Side-chain swaps in a nanobody against a Sulfurovum DUF4435 protein

The target is a DUF4435 domain-containing protein from Sulfurovum, possibly a single domain of it: MSLRIFVEGNDDKNFIVSILNDLKSKQMIIVAENTNFNNYIEVMGSKKNLLDSAHDKYKKISSKINFEIKRSLFIFDCDFVKDDNDCNGMEKSKECFDTLIENLKWKIDIDVHIFNRNLDYFLIETIKDKECYEHFDNLVTCLEVESVKPNKKPIANLYRDLYPYPKFDFNHPHFDEFKTKLQNLFEETP

The starting nanobody, numbered sequentially rather than by an antibody scheme: QVQLQESGGGLVQAGDSLRLSCAASGRTSSIYAMGWFRQAPGKEREFVAASISKTYYADSVKGRFTISRNNAKNTVYLQMNSLKPEDTAVYYCVASNSYRKLYYSKPGEYNYWGQGTQVTVSS

The two are predicted to dock like this:
């Protein structure tokens, strides 16, 4: 097992497994038939934990760097700029990731994908061409959502009605960059 | 999905300075690396400089060229000092949606390429 994927939470892990199974079924990645993608994925519990170079999960993996683990992909949300966190927003998220990688000092292939705001907003991009998108954008703007899980669920529910779990619209071009990063992890090393 | 537009090229004399600019537009939130390659007539594309987590330079330009980046404007700059006739080339702005720092000098690591801007250094 020559790669690791680091994610914030179990929802992220489940999403990654779903898209990897789709890529496998389309022969866009080549893996053994009985491959369990969960074995490649480390759930860090939070963005703070994922960006903490001193976290115990990183210390454990560092002993395997360069001989067992040759590639890694970090996946997390940039979250909202309004939230009270030093690493929120795309620019600050990239800066905090740079600091993480400098402190880890791993000499392997490292890549990152930072979802703009969060995974739900990433998925919503795939329905922008649909009649409902403008209503969602206006509602979020109007409400100035500060927190509160119930206020964010209506568009996630619309997405789930269109694509009942475990389905997603993985053919949508919005996924292309992310799918390419996943494919790169499973390429043979030159 | 990302467009790169270079500017600032031209004809100069040996010893002069020139500053290239490259503005990115489109889905710029997916850009993790920006940089410069160059291609002289009859030669292959050559790495010049990259801005990722740190700055990286080809040995031939180290100390003379400086790459800088304004993330808010999605713009990268190449300050070229003490120009030599050997620096004559088309300079290409490049960008990558990947953070693969081990491969920064490889042209295949860059998803997006500008049209190029001509820099000519006369003796």
């Amino acid at each position: 097992m020559s790669l690791r994927i680091f994610v914030e939470g179990n929802d992220d892990k489940n999403f990654i497994v779903s898209i990897l199974n789709d890529l496998k079924s389309k022969q866009m990645i080549i893996v053994a038939e009985n491959t369990n993608f969960n074995n490649y994925i480390e759930v860090m519990g939070s963005k703070k934990n994922l960006l903490d170079s001193a976290h115990d999960k990183y210390k454990k993996i560092s002993s395997k760097i360069n001989f067992e683990i040759k590639r890694s992909l970090f996946i997390f949300d940039c979250d909202f700029v309004k939230d009270d966190n030093d690493c929120n927003g795309m620019e600050k998220s990239k800066e905090c990731f740079d600091t993480l990688i400098e402190n880890l000092k791993w000499k392997i292939d490292i890549d990152v994908h930072i979802f703009n705001r969060n995974l739900d907003y990433f998925l919503i991009e795939t329905i922008k061409d649909k009649e409902c998108y403008e209503h969602f954008d206006n509602l979020v703007t109007c409400l100035e959502v500060e927190s509160v899980k119930p206020n964010k669920k209506p568009i996630a529910n619309l997405y789930r009605d269109l694509y009942p779990y475990p389905k997603f619209d993985f053919n949508h071009p919005h996924f292309d960059e992310f799918k390419t990063k996943l494919q790169n992890l499973f390429e043979e090393t030159p | 999905q990302v467009q790169l537009q270079e500017s600032g090229g031209g004809l100069v004399q040996a010893g002069d300075s020139l500053r290239l600019s490259c503005a990115a537009s489109g889905r710029t939130s997916s850009i993790y690396a920006m940089g410069w390659f160059r291609q002289a007539p009859g030669k292959e594309r050559e790495f010049v400089a990259a801005s990722i987590s740190k700055t990286y330079y080809a040995d031939s330009v180290k100390g003379r060229f400086t790459i800088s980046r304004n993330n808010a404007k999605n713009t990268v700059y190449l300050q070229m000092n003490s120009l030599k006739p050997e620096d004559t080339a088309v300079y290409y702005c490049v960008a990558s949606n990947s953070y693969r720092k081990l491969y920064y000098s490889k042209p295949g690591e860059y998803n997006y390429w500008g049209q190029g801007t001509q820099v000519t250094v006369s003796s």

All structures and binding effects here are computed, not measured.

Problem: Is the predicted effect of S98T, K101L and L102G on affinity enhancing, neutral or detrimental?

Solution: Detrimental. In the starting design, our current lead, CDR3 residue L102 rests against target I108, while S98 and K101 only graze the target. Glycine removes that hydrophobic side chain and may loosen the loop, but the three swaps cannot be separated, and the mutant has no reliable pose.

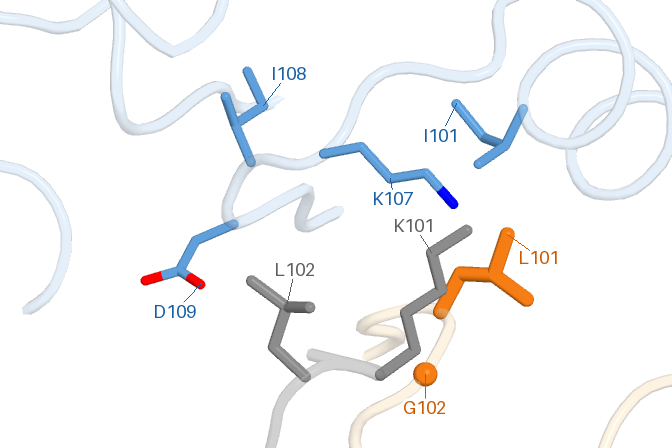
Binder swaps K101L and L102G near target I101, K107, I108 and D109, with old side chains gray, new ones orange and target residues blue. In every panel, a dashed line is a polar contact in that particular model; some don't hold up in repeat predictions, and the text doesn't count them.

Problem: If Y32D were made, would you expect a stronger or weaker binder?

Solution: Much weaker, by prediction. In the current lead, Y32 of CDR1 lies against target K94, V112 and I114 and hydrogen-bonds to the I114 backbone. Aspartate is probably too short for that bond and too polar for those neighbors.

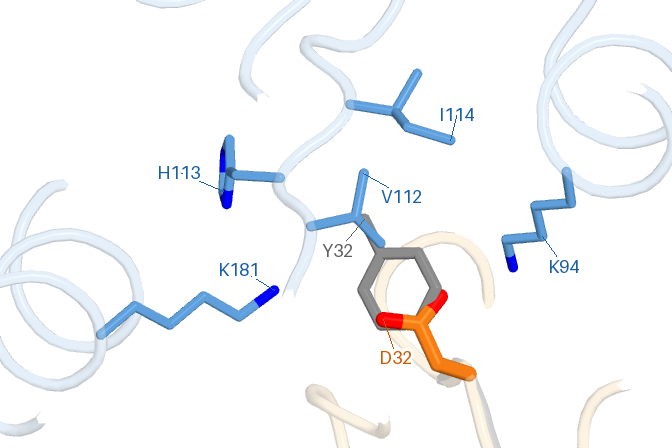
Y32D, overlaid on the lead's pose, with target K94, V112 and I114.

Problem: Is modelled binding worse or better with S98T, L102D and Y103L?

Solution: Far worse. These CDR3 swaps put a carboxylate where leucine met target I108 and alter light contacts with target D109, D111 and K181. An acid may be unwelcome beside an already acidic strand, though no dependable pose emerges to check this.

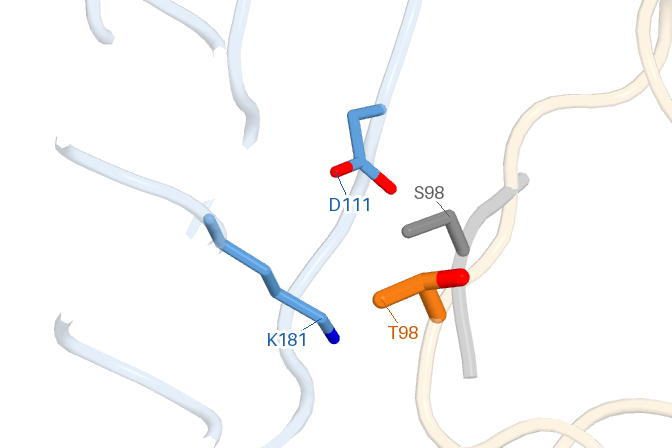
S98T beside target D111 and K181.

Problem: Is predicted binding impaired by S30D, N97D and R100F?

Solution: Yes, severely. In the current lead, S30 of CDR1 hydrogen-bonds to target E177, and N97 of CDR3 sits against the same glutamate, so both new aspartates could be repelled. R100F also removes the charge behind a salt bridge to target D109. Any of these could be responsible.

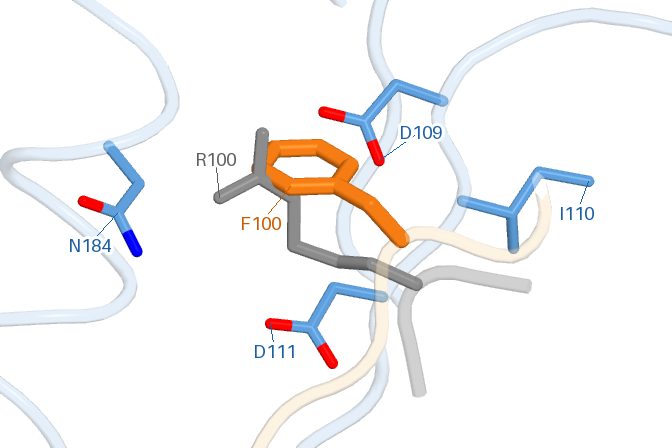
R100F, overlaid on the lead's pose, with target D109, I110, D111 and N184.

Problem: Is the target expected to be bound less tightly after Y32K, K54D and S98Y?

Solution: Yes, far less tightly in the model. The binder trades the Y32 ring for a positive charge near target K94, gains an acid in CDR2 near target E102, and takes on bulk where S98 brushes target D111 and K181. Each is a plausible liability, and the complex cannot be placed with confidence.

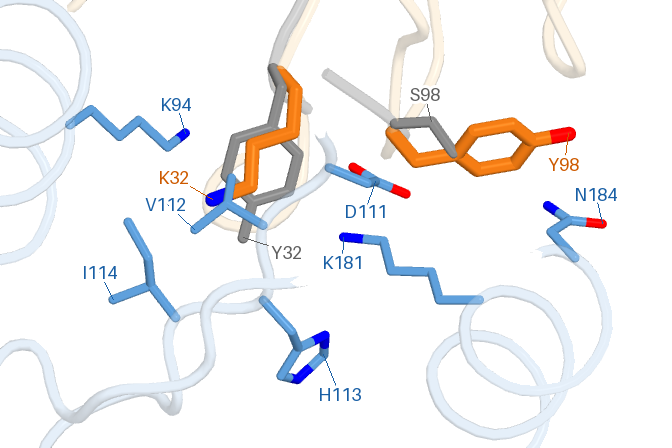
Y32K and S98Y, overlaid on the lead's pose, with target K94, D111, V112, I114 and K181.

Problem: Is predicted binding preserved, improved or reduced following Y32V?

Solution: Greatly reduced. Valine is nonpolar, like target V112 and I114, but lacks tyrosine's reach and the hydroxyl that bonds to the target backbone. With no trustworthy pose for this single swap, the inference is that hydrophobicity alone is not enough here.

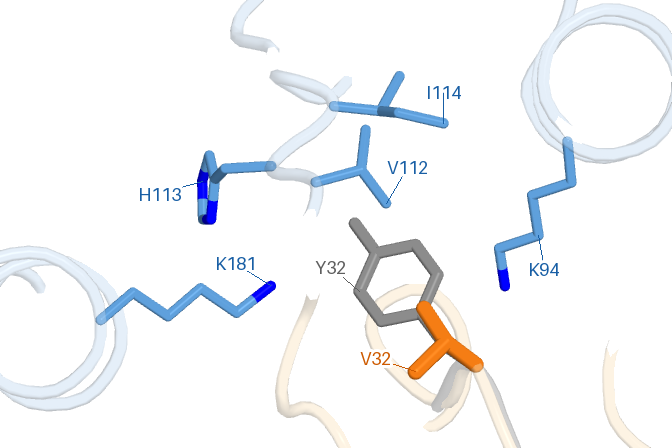
Y32V, overlaid on the lead's pose, with target K94, V112 and I114.

Problem: How would you classify the computed effect of I31L, Y32S and L102I on affinity: enhancing, neutral or detrimental?

Solution: Strongly detrimental. Two swaps are conservative: the binder's I31 bonds to target K94 through its backbone, and position 102 stays aliphatic. Serine keeps a hydroxyl, but on a much shorter side chain than tyrosine's. The single Y32 mutants make Y32S the likeliest cause, although it is not isolated here.

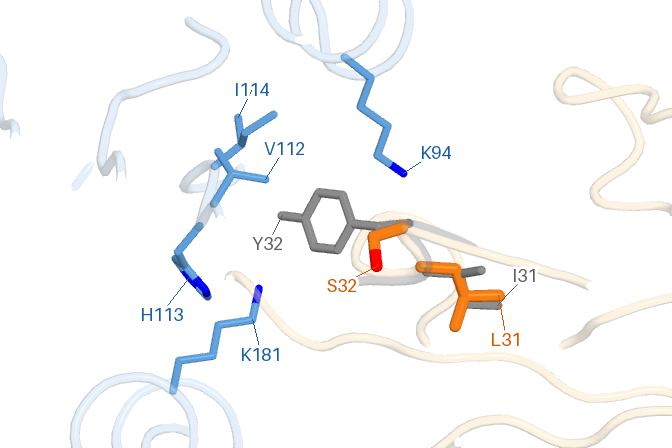
Y32S and I31L, overlaid on the lead's pose, with target K94, V112 and I114.

Problem: Would S29V, S30R and Y112D give a stronger or weaker predicted binder?

Solution: A much weaker one. In CDR1 of the current lead, S29 tucks against target M90, while S30, along with Y112 of CDR3, hydrogen-bonds to target E177. Arginine could in principle pair with that glutamate, but aspartate would repel it and valine might crowd M90. No convincing pose is found to settle which matters.

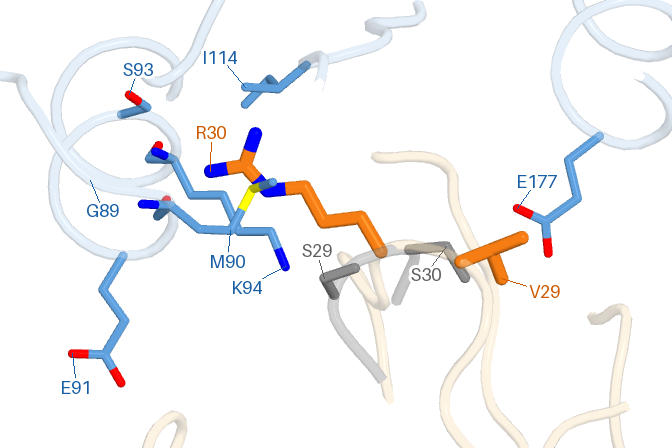
S30R and S29V, overlaid on the lead's pose, with target M90, K94 and E177.

Problem: Does the model make binding worse or better with S53K?

Solution: Far worse. S53 in CDR2 only skims target D98 and E102, on the face of a helix. Lysine looks like a natural partner for these acids, yet the mutant yields no reliable complex. The contacts do not explain why.

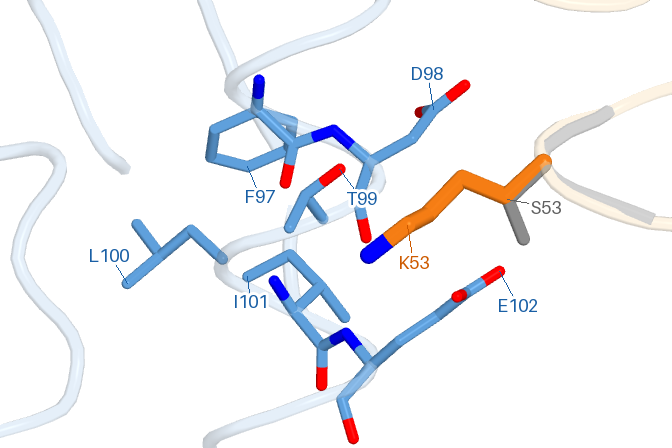
S53K, overlaid on the lead's pose, with target D98, I101 and E102.

Problem: Is binding predicted to be impaired by S53R?

Solution: Yes, heavily. Arginine offers target D98 and E102 more hydrogen-bond donors than lysine does, but fares similarly. Perhaps a long, flexible cation cannot fit this spot, whatever the attraction between charges.

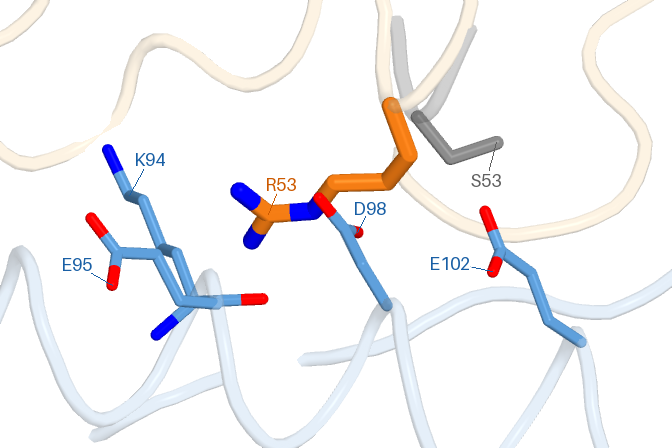
S53R, overlaid on the lead's pose, with target K94, E95, D98 and E102.

Problem: Will the target be bound less tightly in the model after S53H, K101P and K106R?

Solution: No, far more tightly, and this mutant becomes the current lead. Where serine hardly reached, the binder's H53 now packs against target D98, I101 and E102; a compact, largely neutral ring may suit this helix better than a long cation. In CDR3, position 101 shifts its light touch from target I101 to I110, and R100 gains a backbone-to-backbone hydrogen bond with target I110, possibly because proline stiffens the loop. The binder's residue 106 makes no lasting contact before or after. No swap can be credited alone, and all three carry forward.

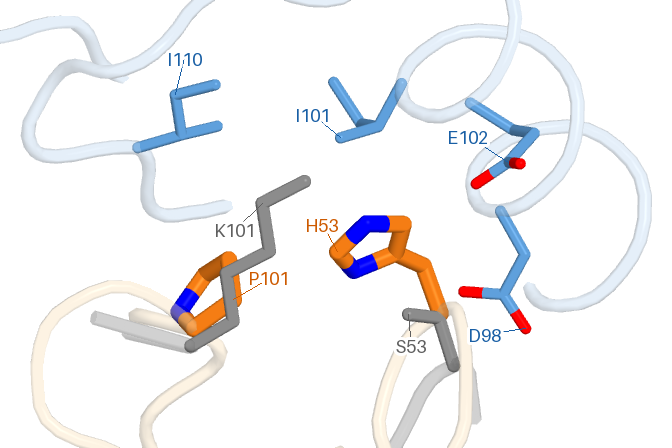
S53H and K101P with target D98, I101, E102 and I110.

Problem: Following R27D, Y99H and L102R, is computed binding preserved, improved or reduced?

Solution: Sharply reduced. In the current lead, R27 of CDR1 forms a salt bridge with target E177, which aspartate cannot keep. Y99 of CDR3 nestles among target F97, I101, I110, D111 and V112 and hydrogen-bonds to target D98; histidine is smaller and more polar. L102R might have paired with neighboring target D109, but the combination has no credible pose.

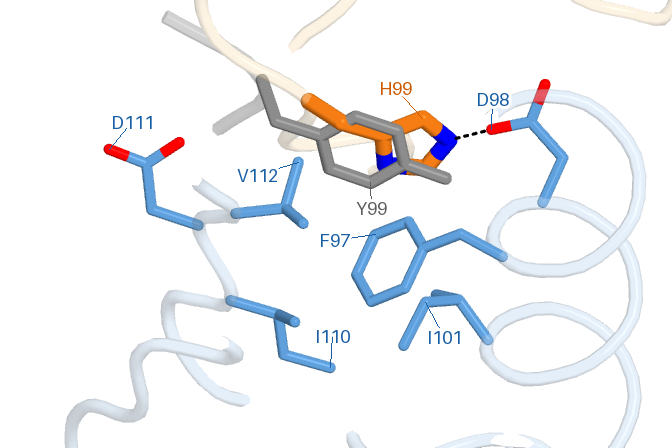
Y99H with target F97, D98, I101, I110, D111 and V112.

Problem: Classify the predicted effect of Y32L, P101I and L102F on affinity: enhancing, neutral or detrimental?

Solution: Strongly detrimental. The binder's L32 still meets target K94 and V112 but loses both the packing and the hydrogen bond to target I114, and its S29 comes away from target M90. In CDR3, the new isoleucine only grazes the target, F102 lies against target K107 and I108 instead of D109, and R100 picks up target N184. The lost I114 contacts fit the other Y32 mutants, though the CDR3 swaps may contribute.

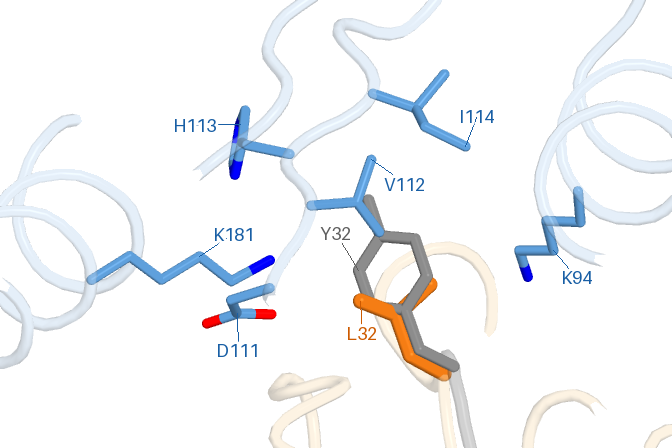
Y32L with target K94, V112 and I114.

Problem: With Y99R, would you call the modelled result a stronger or weaker binder?

Solution: Much weaker. Arginine might pair with target D98 or D111, but the binder's Y99 occupies a largely hydrophobic groove between helix and strand. Replacing its ring with a charge probably sacrifices that fit, and the docking becomes uncertain.

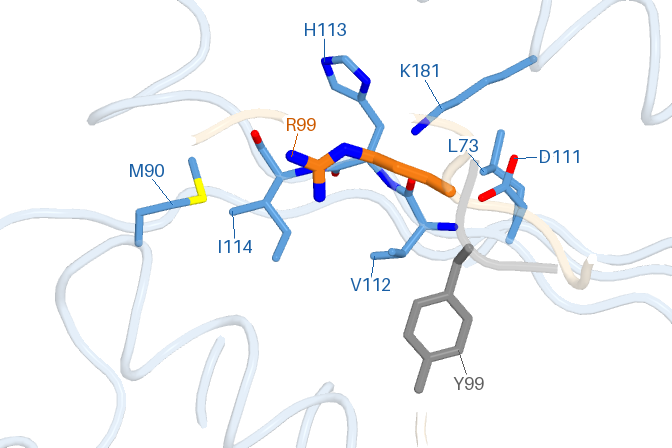
Y99R, overlaid on the lead's pose, with target D111, V112, H113 and I114.

Problem: Is predicted binding worse or better with E109Q?

Solution: Better, and the swap joins the current lead. This CDR3 position has no persistent target contact as either glutamate or glutamine, so contacts do not explain the gain. Shedding a negative charge might ease the approach to an acidic surface or alter the loop's shape.

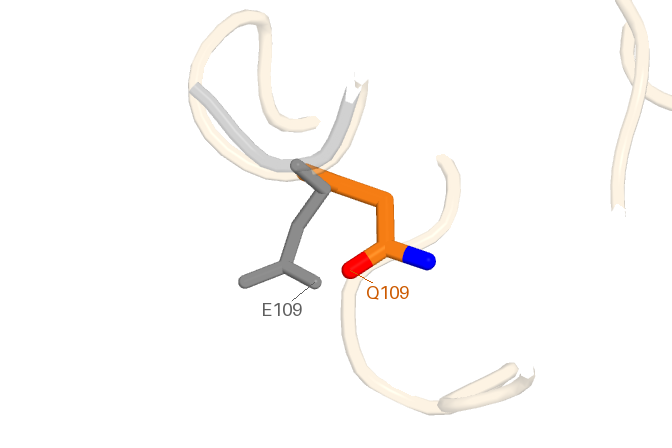
E109Q in the binder, with no target residue close enough to draw.

Problem: Does S98D impair binding in the prediction?

Solution: Yes, badly. The binder's S98 lightly touches target D111 and K181. Aspartate could attract the lysine but repel the other aspartate, and no firm pose results. The mutants carrying threonine or tyrosine here also scored worse, albeit alongside other swaps, so room may be limited too.

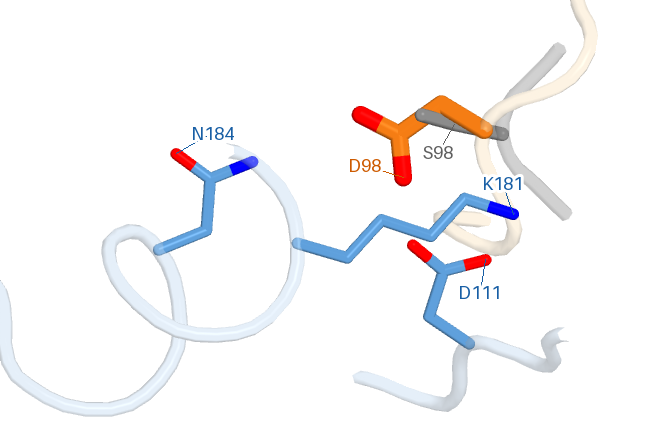
S98D, overlaid on the lead's pose, with target D111, K181 and N184.

Problem: Is the target predicted to be held less tightly after N97L, Y99G and R100A?

Solution: Yes, far less tightly. These swaps strip the core of CDR3: N97 can no longer hydrogen-bond to target E177, the Y99 ring leaves its groove, and R100 loses the side chain that pairs with target D109 and lies against target D111 and N184. Their separate costs are unknown.

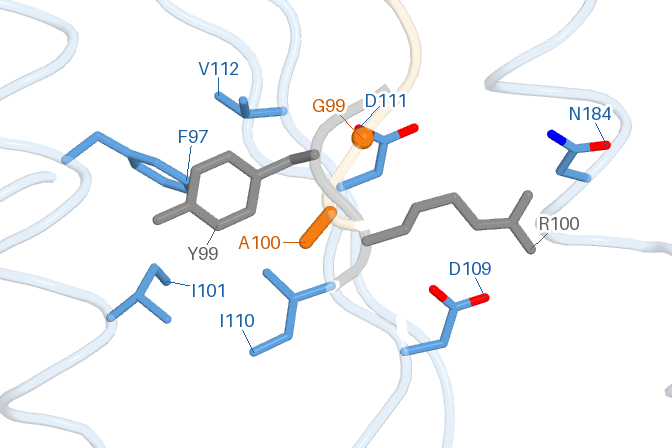
Y99G and R100A, overlaid on the lead's pose, with target F97, I101, D109, D111 and V112.

The best design overall carries S53H, K101P, K106R and E109Q, and is predicted to bind far better than the start, with a confidently modelled interface: QVQLQESGGGLVQAGDSLRLSCAASGRTSSIYAMGWFRQAPGKEREFVAASIHKTYYADSVKGRFTISRNNAKNTVYLQMNSLKPEDTAVYYCVASNSYRPLYYSRPGQYNYWGQGTQVTVSS

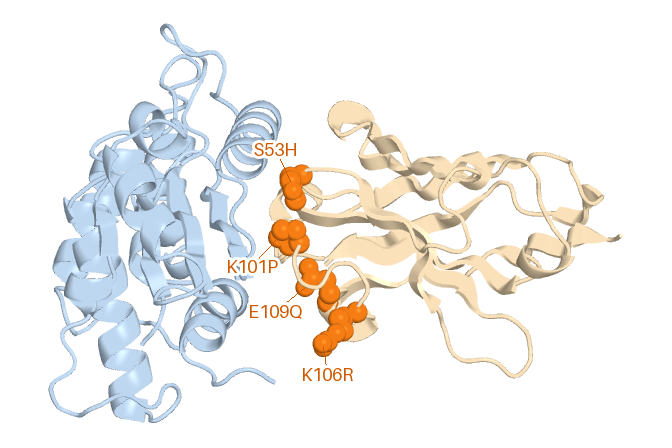
The final complex, with the target pale blue, the binder pale orange and side chains that differ from the start as orange spheres.

What does this target want from a binder? The predictions most clearly favor two tyrosines: Y32, reaching across target K94 and V112 to the I114 backbone, and Y99, filling the groove by target F97, I101 and V112 while bonding to target D98. With less direct evidence, they favor histidine at binder position 53 against the helix, a neutral hydrogen-bonding N97 at target E177, and a positive R100 at target D109, followed by proline and leucine along the strand. They also prefer a small serine at binder position 98 and glutamine over glutamate at binder position 109.

The predictions argue against shrinking or charging either tyrosine, placing acids near target D109, D111 or E177, and putting lysine or arginine at binder position 53 merely because the target is acidic there.